Reading a nanobody interface on a Sphingomonas lipoprotein-sorting protein

The surface this nanobody covers is built from beta strands, the loops at their edges and neighboring stretches of helix, and it mixes hydrophobic side chains with polar and charged ones. It belongs to an outer membrane lipoprotein-sorting protein from Sphingomonas, of which our sequence may be a single domain.

The target sequence is: MGGTIAIAALPQAIGAAGRGGDAVARAMIAAGGRDRLARVRVLTWSGMARMMLGKTPVDLHVECRIEPFARSRSDSWLVSETRSAARTVMIERDTAFLVQDGAQTTLAAAQARFERQRLGAFAYLLLAPAFVSTAGYNRLNAARDGYPPIALTLDRDGRIAAADYVLTAPEPGAPAIRQHFSFAGSVNAQGVRFPRVTTMLQDGRPSLRLTITDFSVELSPA

The starting nanobody is: EVQLVESGGGVVQPGRSLRLSCAASGFTFSKYDMHWVRQAPGKGLEWIGNIRTGGRRSYNPSLKSLVTISRDDSTNTLYLQMNSLRAEDTAIYYCARDNDPPPVIGDNYLDYWGKGTLVTVSS

Structure prediction before any mutation:
């Protein structure tokens, strides 16, 4: 009865478990493994989003393609319309374009940065493309040059269950925009796990509920 | 100084039609997508539909057969035509302006609203 229990009572001094990025390693394993996550070249998903249009909820079809921290394309249209009604936002580092009804518009620089950084939250969920550090037993910080840092909270299985992200508003002098994400369920492609449902509060108010119905990943060669 | 003023509300009998107007000022009306929203007594806000700068119309599926949105950029006026009105159409009706430029996926913001016009459908 005695010795094994006594040894377990002194765990923090034992082995490499107290030396490494245990929370980082657990999170990377749960998401698909460090090496696989580092090879993700493209994330693609489609699904349904409930958004607040002012104070009014609306339902949208959404399609999104993300090259992590580089380029993205988002298409969205009301569920009552066809894909021909889509608003398309294309983001290329510091430049962004809106395509709607056959017309292309270049977004102002502050708006383009805001949209790029806002979508960065989904790239951060891959972990490996960012600099990730432990902030507590189930807490991580992640950072990438050109993006605000993000705080991540893990569940008991090492999966990312929540995120806190603070964006600079595109309007000069406007207050910072505080986003709180909650993640549930999983979709899986090529061994990469991603949340199926994303709920986001903006400044404490419901803003987005995204449900992914189709998910795919392109990996670069091993 | 952006202003949106709704008019044309009032008491109307069931089965009748009604056209609401929204007069816009203080901004370049032709550059903005415009929306209609309503709120029935004791209910939440209900989106009716929008009309884009290019003229494309989109409607709440539950209301699509009952309403038509139009705009006249020469008079800075947004319209809502409602047909075959029923008691459940009793509400305050608001016009609202979409952001410029339009927000990306899922972030449509209605930044300015009118004060609304009351429509009462009563026999």
């Amino acid at each position: 009865m005695g010795g094994t229990i006594a040894i377990a009572a002194l765990p923090q001094a034992i082995g490499a478990a107290g030396r490494g990025g245990d929370a980082v390693a657990r999170a990377m394993i749960a998401a698909g493994g460090r090496d696989r996550l580092a090879r993700v070249r493209v994330l693609t998903w489609s699904g349904m989003a409930r958004m607040m249009l002012g104070k009014t909820p609306v339902d949208l079809h959404v399609e999104c393609r993300i090259e992590p921290f580089a380029r993205s394309r988002s298409d969205s249209w009301l569920v009552s319309e066809t894909r021909s009604a889509a608003r398309t936002v294309m983001i290329e580092r510091d430049t962004a374009f809106l395509v709607q009804d056959g017309a292309q518009t270049t977004l102002a620089a502050a708006q383009a940065r805001f949209e790029r950084q806002r979508l960065g939250a989904f790239a951060y969920l891959l972990l490996a493309p960012a600099f990730v550090s432990t902030a507590g037993y189930n807490r991580l910080n992640a950072a990438r040059d050109g993006y605000p840092p993000i705080a991540l909270t893990l569940d008991r299985d090492g999966r990312i269950a929540a995120a806190d992200y603070v964006l600079t508003a595109p309007e000069p002098g406007a207050p910072a925009i505080r986003q709180h994400f909650s993640f549930a369920g999983s979709v899986n492609a090529q061994g990469v796990r991603f949340p199926r449902v994303t709920t986001m509060l903006q400044d404490g108010r419901p803003s987005l509920r995204l449900t992914i119905t189709d998910f795919s990943v392109e990996l670069s060669p091993a | 100084e952006v202003q949106l003023v709704e008019s044309g509300g009032g008491v109307v009998q069931p089965g009748r039609s009604l056209r609401l107007s929204c007069a816009a000022s203080g901004f370049t009306f032709s550059k903005y997508d415009m929306h209609w929203v309503r709120q029935a007594p004791g209910k939440g806000l209900e989106w009716i539909g929008n009309i884009r700068t290019g003229g494309r119309r989109s409607y709440n599926p539950s209301l699509k057969s009952l309403v038509t949105i139009s705009r006249d950029d020469s008079t800075n006026t947004l319209y809502l035509q409602m047909n075959s009105l029923r008691a459940e159409d009793t509400a305050i009706y608001y016009c609202a302006r979409d952001n410029d430029p339009p927000p990306v996926i899922g972030d449509n913001y209605l930044d300015y609203w009118g004060k609304g016009t009351l429509v009462t459908v009563s026999s």

Every structure and binding effect we discuss is computed, and none is measured. Residues are numbered sequentially along each chain, without an antibody numbering scheme. We rank each mutant against the incumbent, the best design so far, which at first is the starting nanobody.

In the binder's CDR2, R52 forms a salt bridge with target D101, hydrogen bonds to the backbone of A85 and rests against Q100, but it also lies near the like charge of target R87. What happens with R to Y at position 52? The predicted loss is large, and the incumbent stays. The mutant cannot be placed reliably on the target, so there are no new contacts to read. Plausibly, the salt bridge and hydrogen bond are worth more than any relief from repulsion.

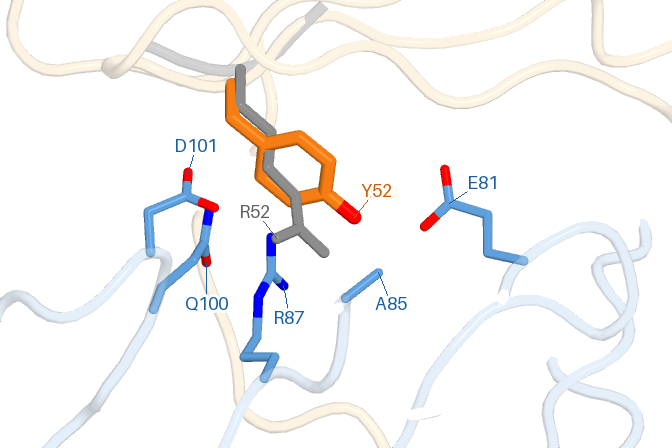
R to Y at binder position 52, with the old side chain in gray, the new one in orange, and target E81, A85, R87, Q100 and D101 in blue. Each close-up shows one of several predicted models, with close polar atoms joined by dashes; the text follows the consensus of the predictions, so the two can differ.

Over in CDR3, Y109 only grazes target L53 and G54. Does Y to H at position 109 make a difference? The modelled interaction is essentially unchanged, and tyrosine is kept. Histidine brushes target L53 and R87, and neither ring seems engaged enough in this pose for the exchange to matter.

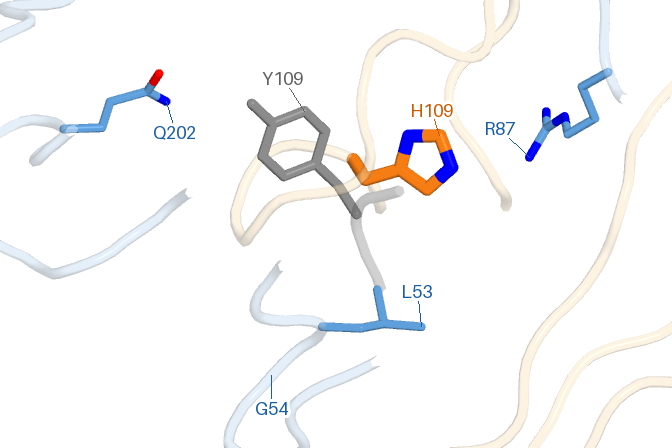
Y to H at binder position 109, with target L53, G54, R87 and Q202.

Another CDR2 arginine, R56, lies against target A85 and also pairs with target D101. How does L in place of R at position 56 fare? It is computed to be strongly unfavorable and is dropped. No trustworthy pose emerges. Leucine could offer nonpolar contact to an alanine, but it cannot pair with an aspartate, which is the likely problem.

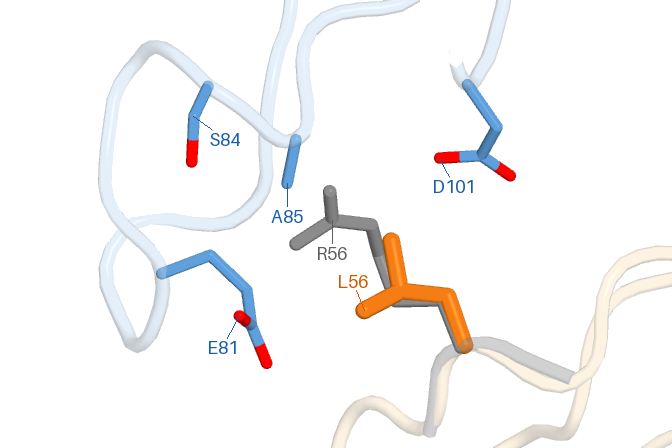
R to L at binder position 56, laid onto the incumbent's pose beside target E81, S84, A85 and D101.

In the binder's CDR3, D100 has no steady partner, while P101 leans on target L107 and Q111. What do you expect from D to G at position 100 together with P to G at position 101? The result is a large predicted gain, and the double mutant becomes the incumbent.

The pose shifts, and both glycines make backbone hydrogen bonds to target R87. Binder P102 now meets target V89 and E115, while binder R52 gains a hydrogen bond to target Q100 and no longer sits close to the charge of R87. Some packing is lost, that of binder L45 with target K55 and of binder S58 with target E81. Glycine probably lets the loop bend so that its backbone can engage the target arginine, though we cannot divide the credit between the two mutations.

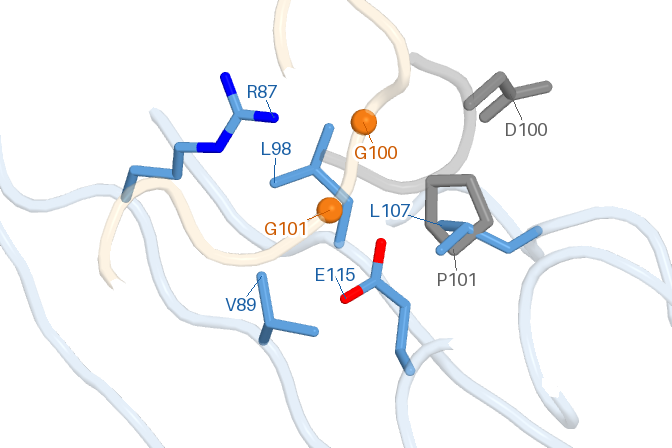
D to G at binder position 100 and P to G at position 101, with the old binder laid onto the mutant's pose near target R87, V89, L98, L107 and E115.

Binder R52 now hydrogen bonds to target Q100 as well as the A85 backbone, and still pairs with D101. Where does R to L at position 52 take us? The modelled interaction gets much weaker, so arginine stays. This mutant has no dependable pose, presumably because leucine can supply none of those polar links.

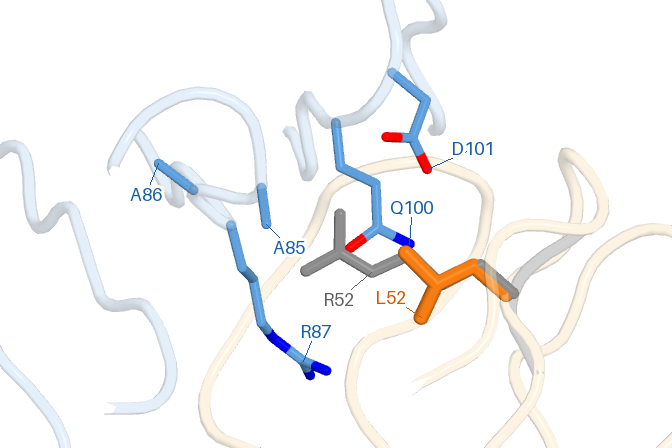
R to L at binder position 52, laid onto the incumbent's pose beside target A85, A86, R87, Q100 and D101.

Binder R56, meanwhile, lies against target A85 and D101, with its salt bridge to the latter. What about R to E at position 56? The predicted effect is strongly negative, and the incumbent holds. The mutant's placement is too uncertain to inspect, but we can infer that glutamate removes an attraction to target D101 and may add a repulsion.

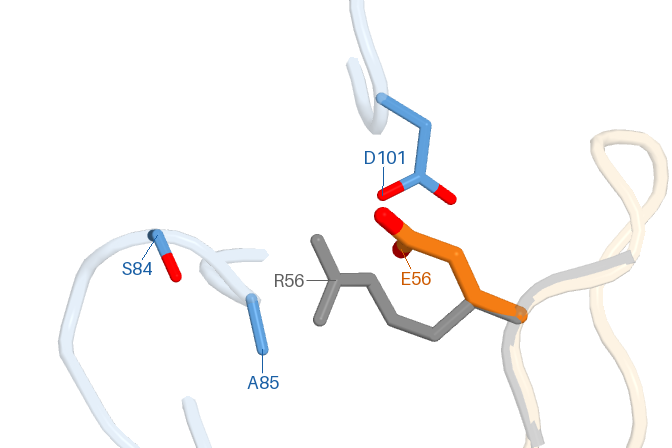
R to E at binder position 56, laid onto the incumbent's pose beside target S84, A85 and D101.

In the incumbent, V104 of CDR3 touches target V62 and L208. What follows from V to W at position 104? The modelled interaction gets much stronger, and tryptophan joins the two glycines in a new incumbent.

Its ring contacts W45, A49, V62, S74 and S76 on the target's strands, along with the helical residues L119 and F122, and it hydrogen bonds to S74. This looks like a roomy, mostly hydrophobic pocket that valine leaves underfilled, with a serine placed to receive the indole NH. Elsewhere, binder N99 gains a hydrogen bond to target Q111, and binder Y109 gives up the hydrogen bond and packing it has with target R87 in the preceding incumbent.

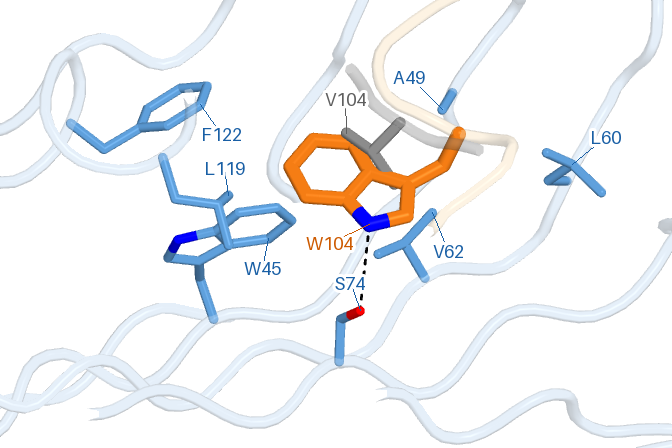
V to W at binder position 104, with target W45, A49, L60, V62, S74, L119 and F122.

Further along CDR3, N108 sits against target F114 and hydrogen bonds to R118 and Q202. How does N to Q at position 108, an amide one carbon longer, compare? The predicted effect is about neutral, so asparagine remains. Glutamine keeps the F114 contact and reaches target I177, but loses those hydrogen bonds, while binder N99 adds a backbone hydrogen bond to target Q111. The gains and losses may simply cancel.

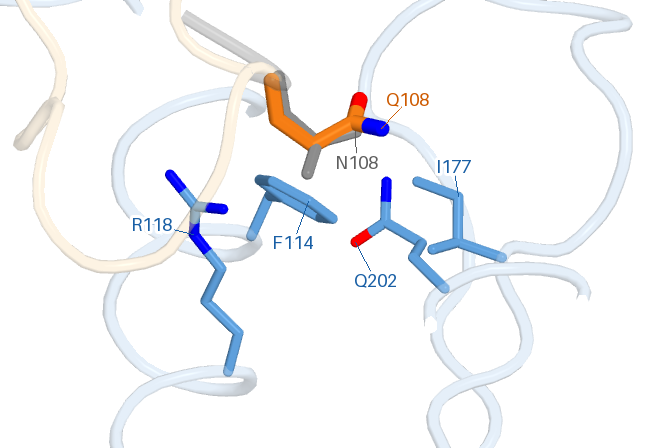
N to Q at binder position 108, with target F114, R118, I177 and Q202.

In CDR1, D33 makes a salt bridge with target R87 and a hydrogen bond with target Q100. What would D to L at position 33 do? It is computed to be unfavorable and is not kept. Leucine only skims target R87, L98 and Q100. Binder R52 picks up a salt bridge with target E81, and binder W104 loses touch with target S76. Apparently, loose nonpolar contact cannot replace the aspartate's polar pairing.

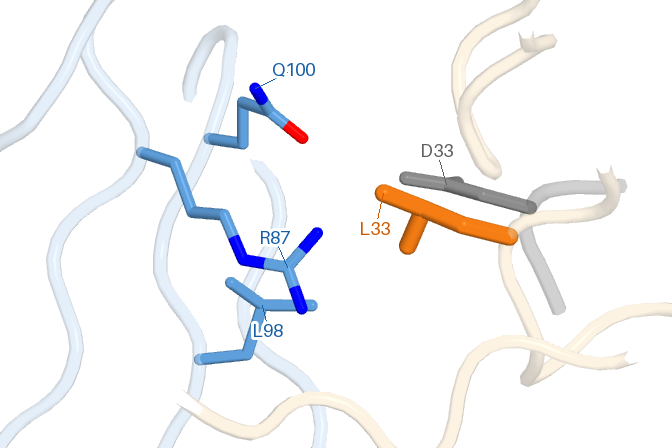
D to L at binder position 33, with target R87, L98 and Q100.

Binder R52 still holds target A85, Q100 and D101, and N99 in CDR3 both touches and hydrogen bonds to target Q111. What if R to Q at position 52 comes with N to S at position 99? The pair brings a predicted loss, and neither mutation is carried forward. Glutamine still touches Q100 and serine still touches Q111, but the polar bonds at both positions disappear. So do the hydrogen bonds from binder S58 to target E81 and from binder N108 to target R118, and the contact of binder W104 with target S76. The missing polar bonds are a likely cause, although neither mutation can be blamed alone.

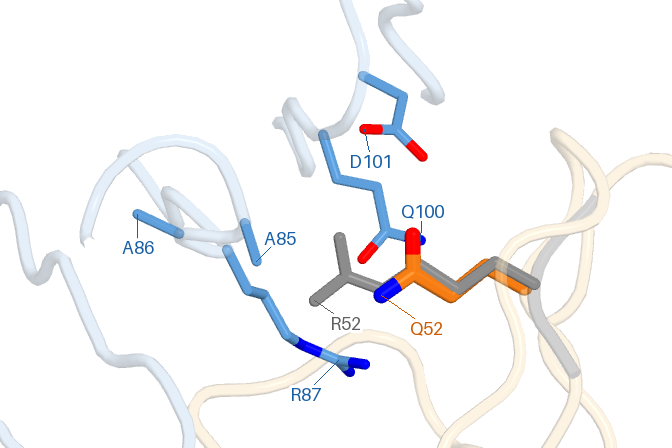
R to Q at binder position 52, with target A85, A86, R87, Q100 and D101.

With tryptophan at 104, and binder R52 bonded as before to target A85, Q100 and D101, how does R to L at position 52 turn out this time? The predicted effect is negative, though less severely than before, and arginine stays. Now there is a pose to read, in which leucine retains only the packing against Q100. Binder D33 loses its bonds to target R87 and Q100, and target L53 loses contact with binder W47 while gaining it with binder D107. The tryptophan may keep the complex seated even as its polar network frays.

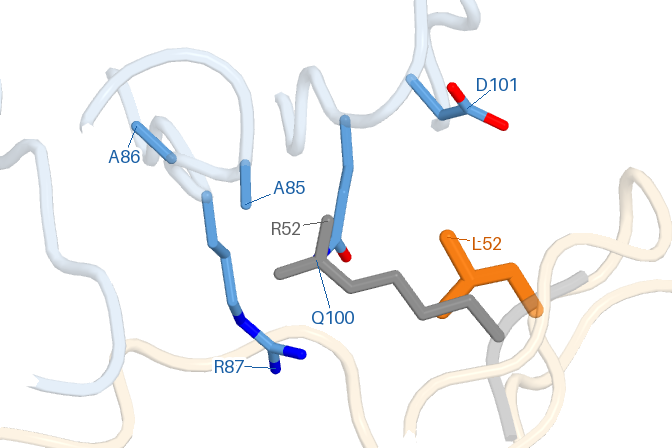
R to L at binder position 52, with target A85, A86, R87, Q100 and D101.

Binder G101 meets target R87 through a backbone hydrogen bond. What comes of giving it a side chain, with G to I at position 101? We get a large predicted loss, and glycine is retained. Isoleucine lies against target L107, Q111 and E115, but the bond to R87 is gone. Binder N99 also lets go of target Q111, and binder V37 of target L53. New contacts from binder P103 to target M51 and from binder W104 to target L208 do not compensate. Like the original proline, isoleucine touches L107 and Q111 without bonding to R87, which suggests that backbone geometry matters more here than side-chain packing.

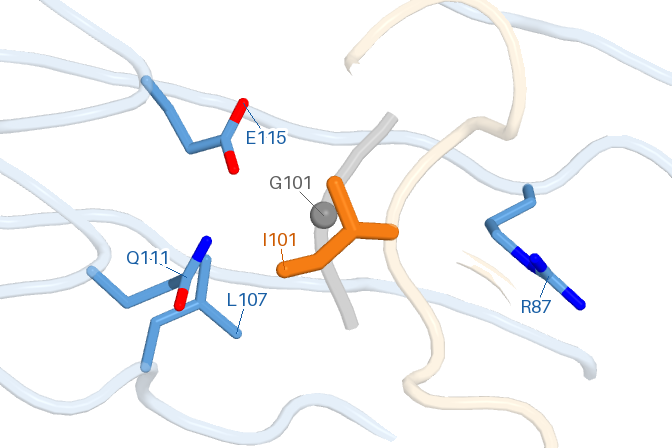
G to I at binder position 101, with target R87, L107, Q111 and E115.

Return to binder R56, resting on target A85 and paired with D101. How does a broad aromatic ring do, with R to W at position 56? The modelled interaction gets weaker, leaving the incumbent in place. Tryptophan touches target E81 and A85 but forms no salt bridge. Leucine, glutamate and tryptophan all lack the positive charge, which is the simplest explanation for their predicted losses.

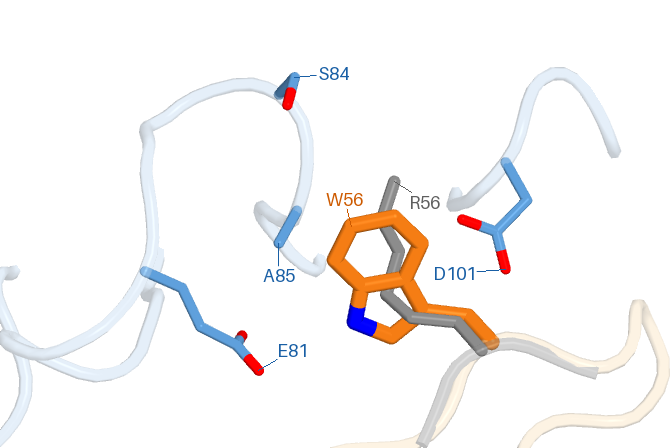
R to W at binder position 56, with target E81, S84, A85 and D101.

Binder Y109 now rests against target M51. Does removing its hydroxyl, by Y to F at position 109, change anything? The mutation is computed to be favorable, and this mutant becomes the incumbent. Phenylalanine touches the same methionine, so the contacts do not explain the gain. One possibility is that the hydroxyl, no longer bonded to target R87, is costly to bury. The neutral result with histidine comes from a different pose and does not test that idea.

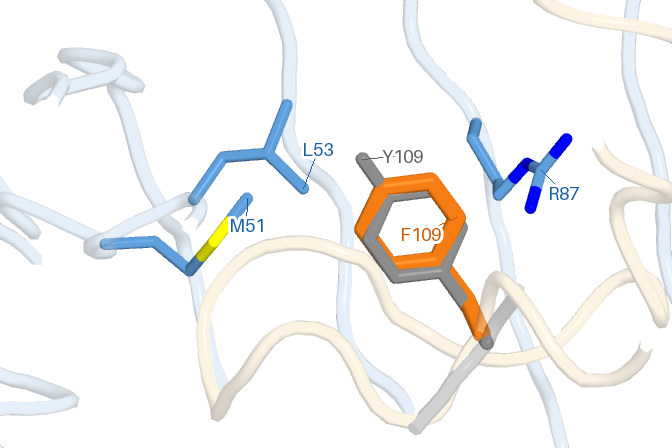
Y to F at binder position 109, with target M51, L53 and R87.

This incumbent is the best design overall, with a large predicted gain over the start. It carries D to G at position 100, P to G at position 101, V to W at position 104 and Y to F at position 109.

Its sequence is: EVQLVESGGGVVQPGRSLRLSCAASGFTFSKYDMHWVRQAPGKGLEWIGNIRTGGRRSYNPSLKSLVTISRDDSTNTLYLQMNSLRAEDTAIYYCARDNGGPPWIGDNFLDYWGKGTLVTVSS

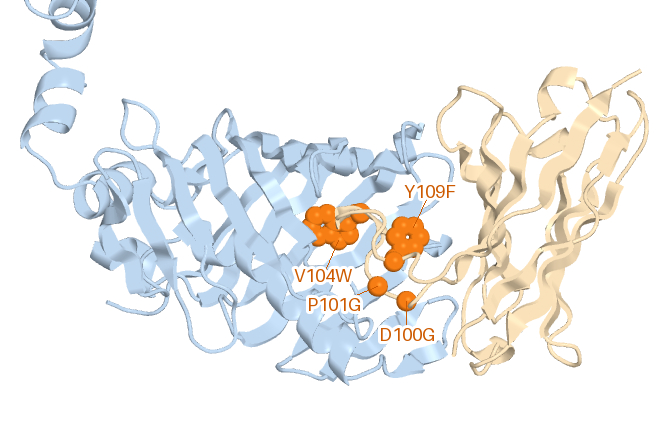
The whole final complex, with the target in pale blue, the binder in pale orange and the side chains that differ from the start as orange spheres.

So what does this target want from a binder? The predictions favor tryptophan at binder position 104, filling the pocket between strands and helix and bonding to target S74. They favor glycines at 100 and 101, with separate evidence only for 101, whose backbone engages target R87. At 109 they prefer phenylalanine to tyrosine against target M51, while 108 accepts either amide. Framework residues V37, W47 and W113 also gather around target L53, though no mutant tests them.

The predictions also favor matched charges, with arginines at binder positions 52 and 56 facing target D101 and an aspartate at 33 facing target R87. They argue against trading those charges for hydrophobic bulk, reversing the charge at 56, or putting a bulky side chain at binder position 101.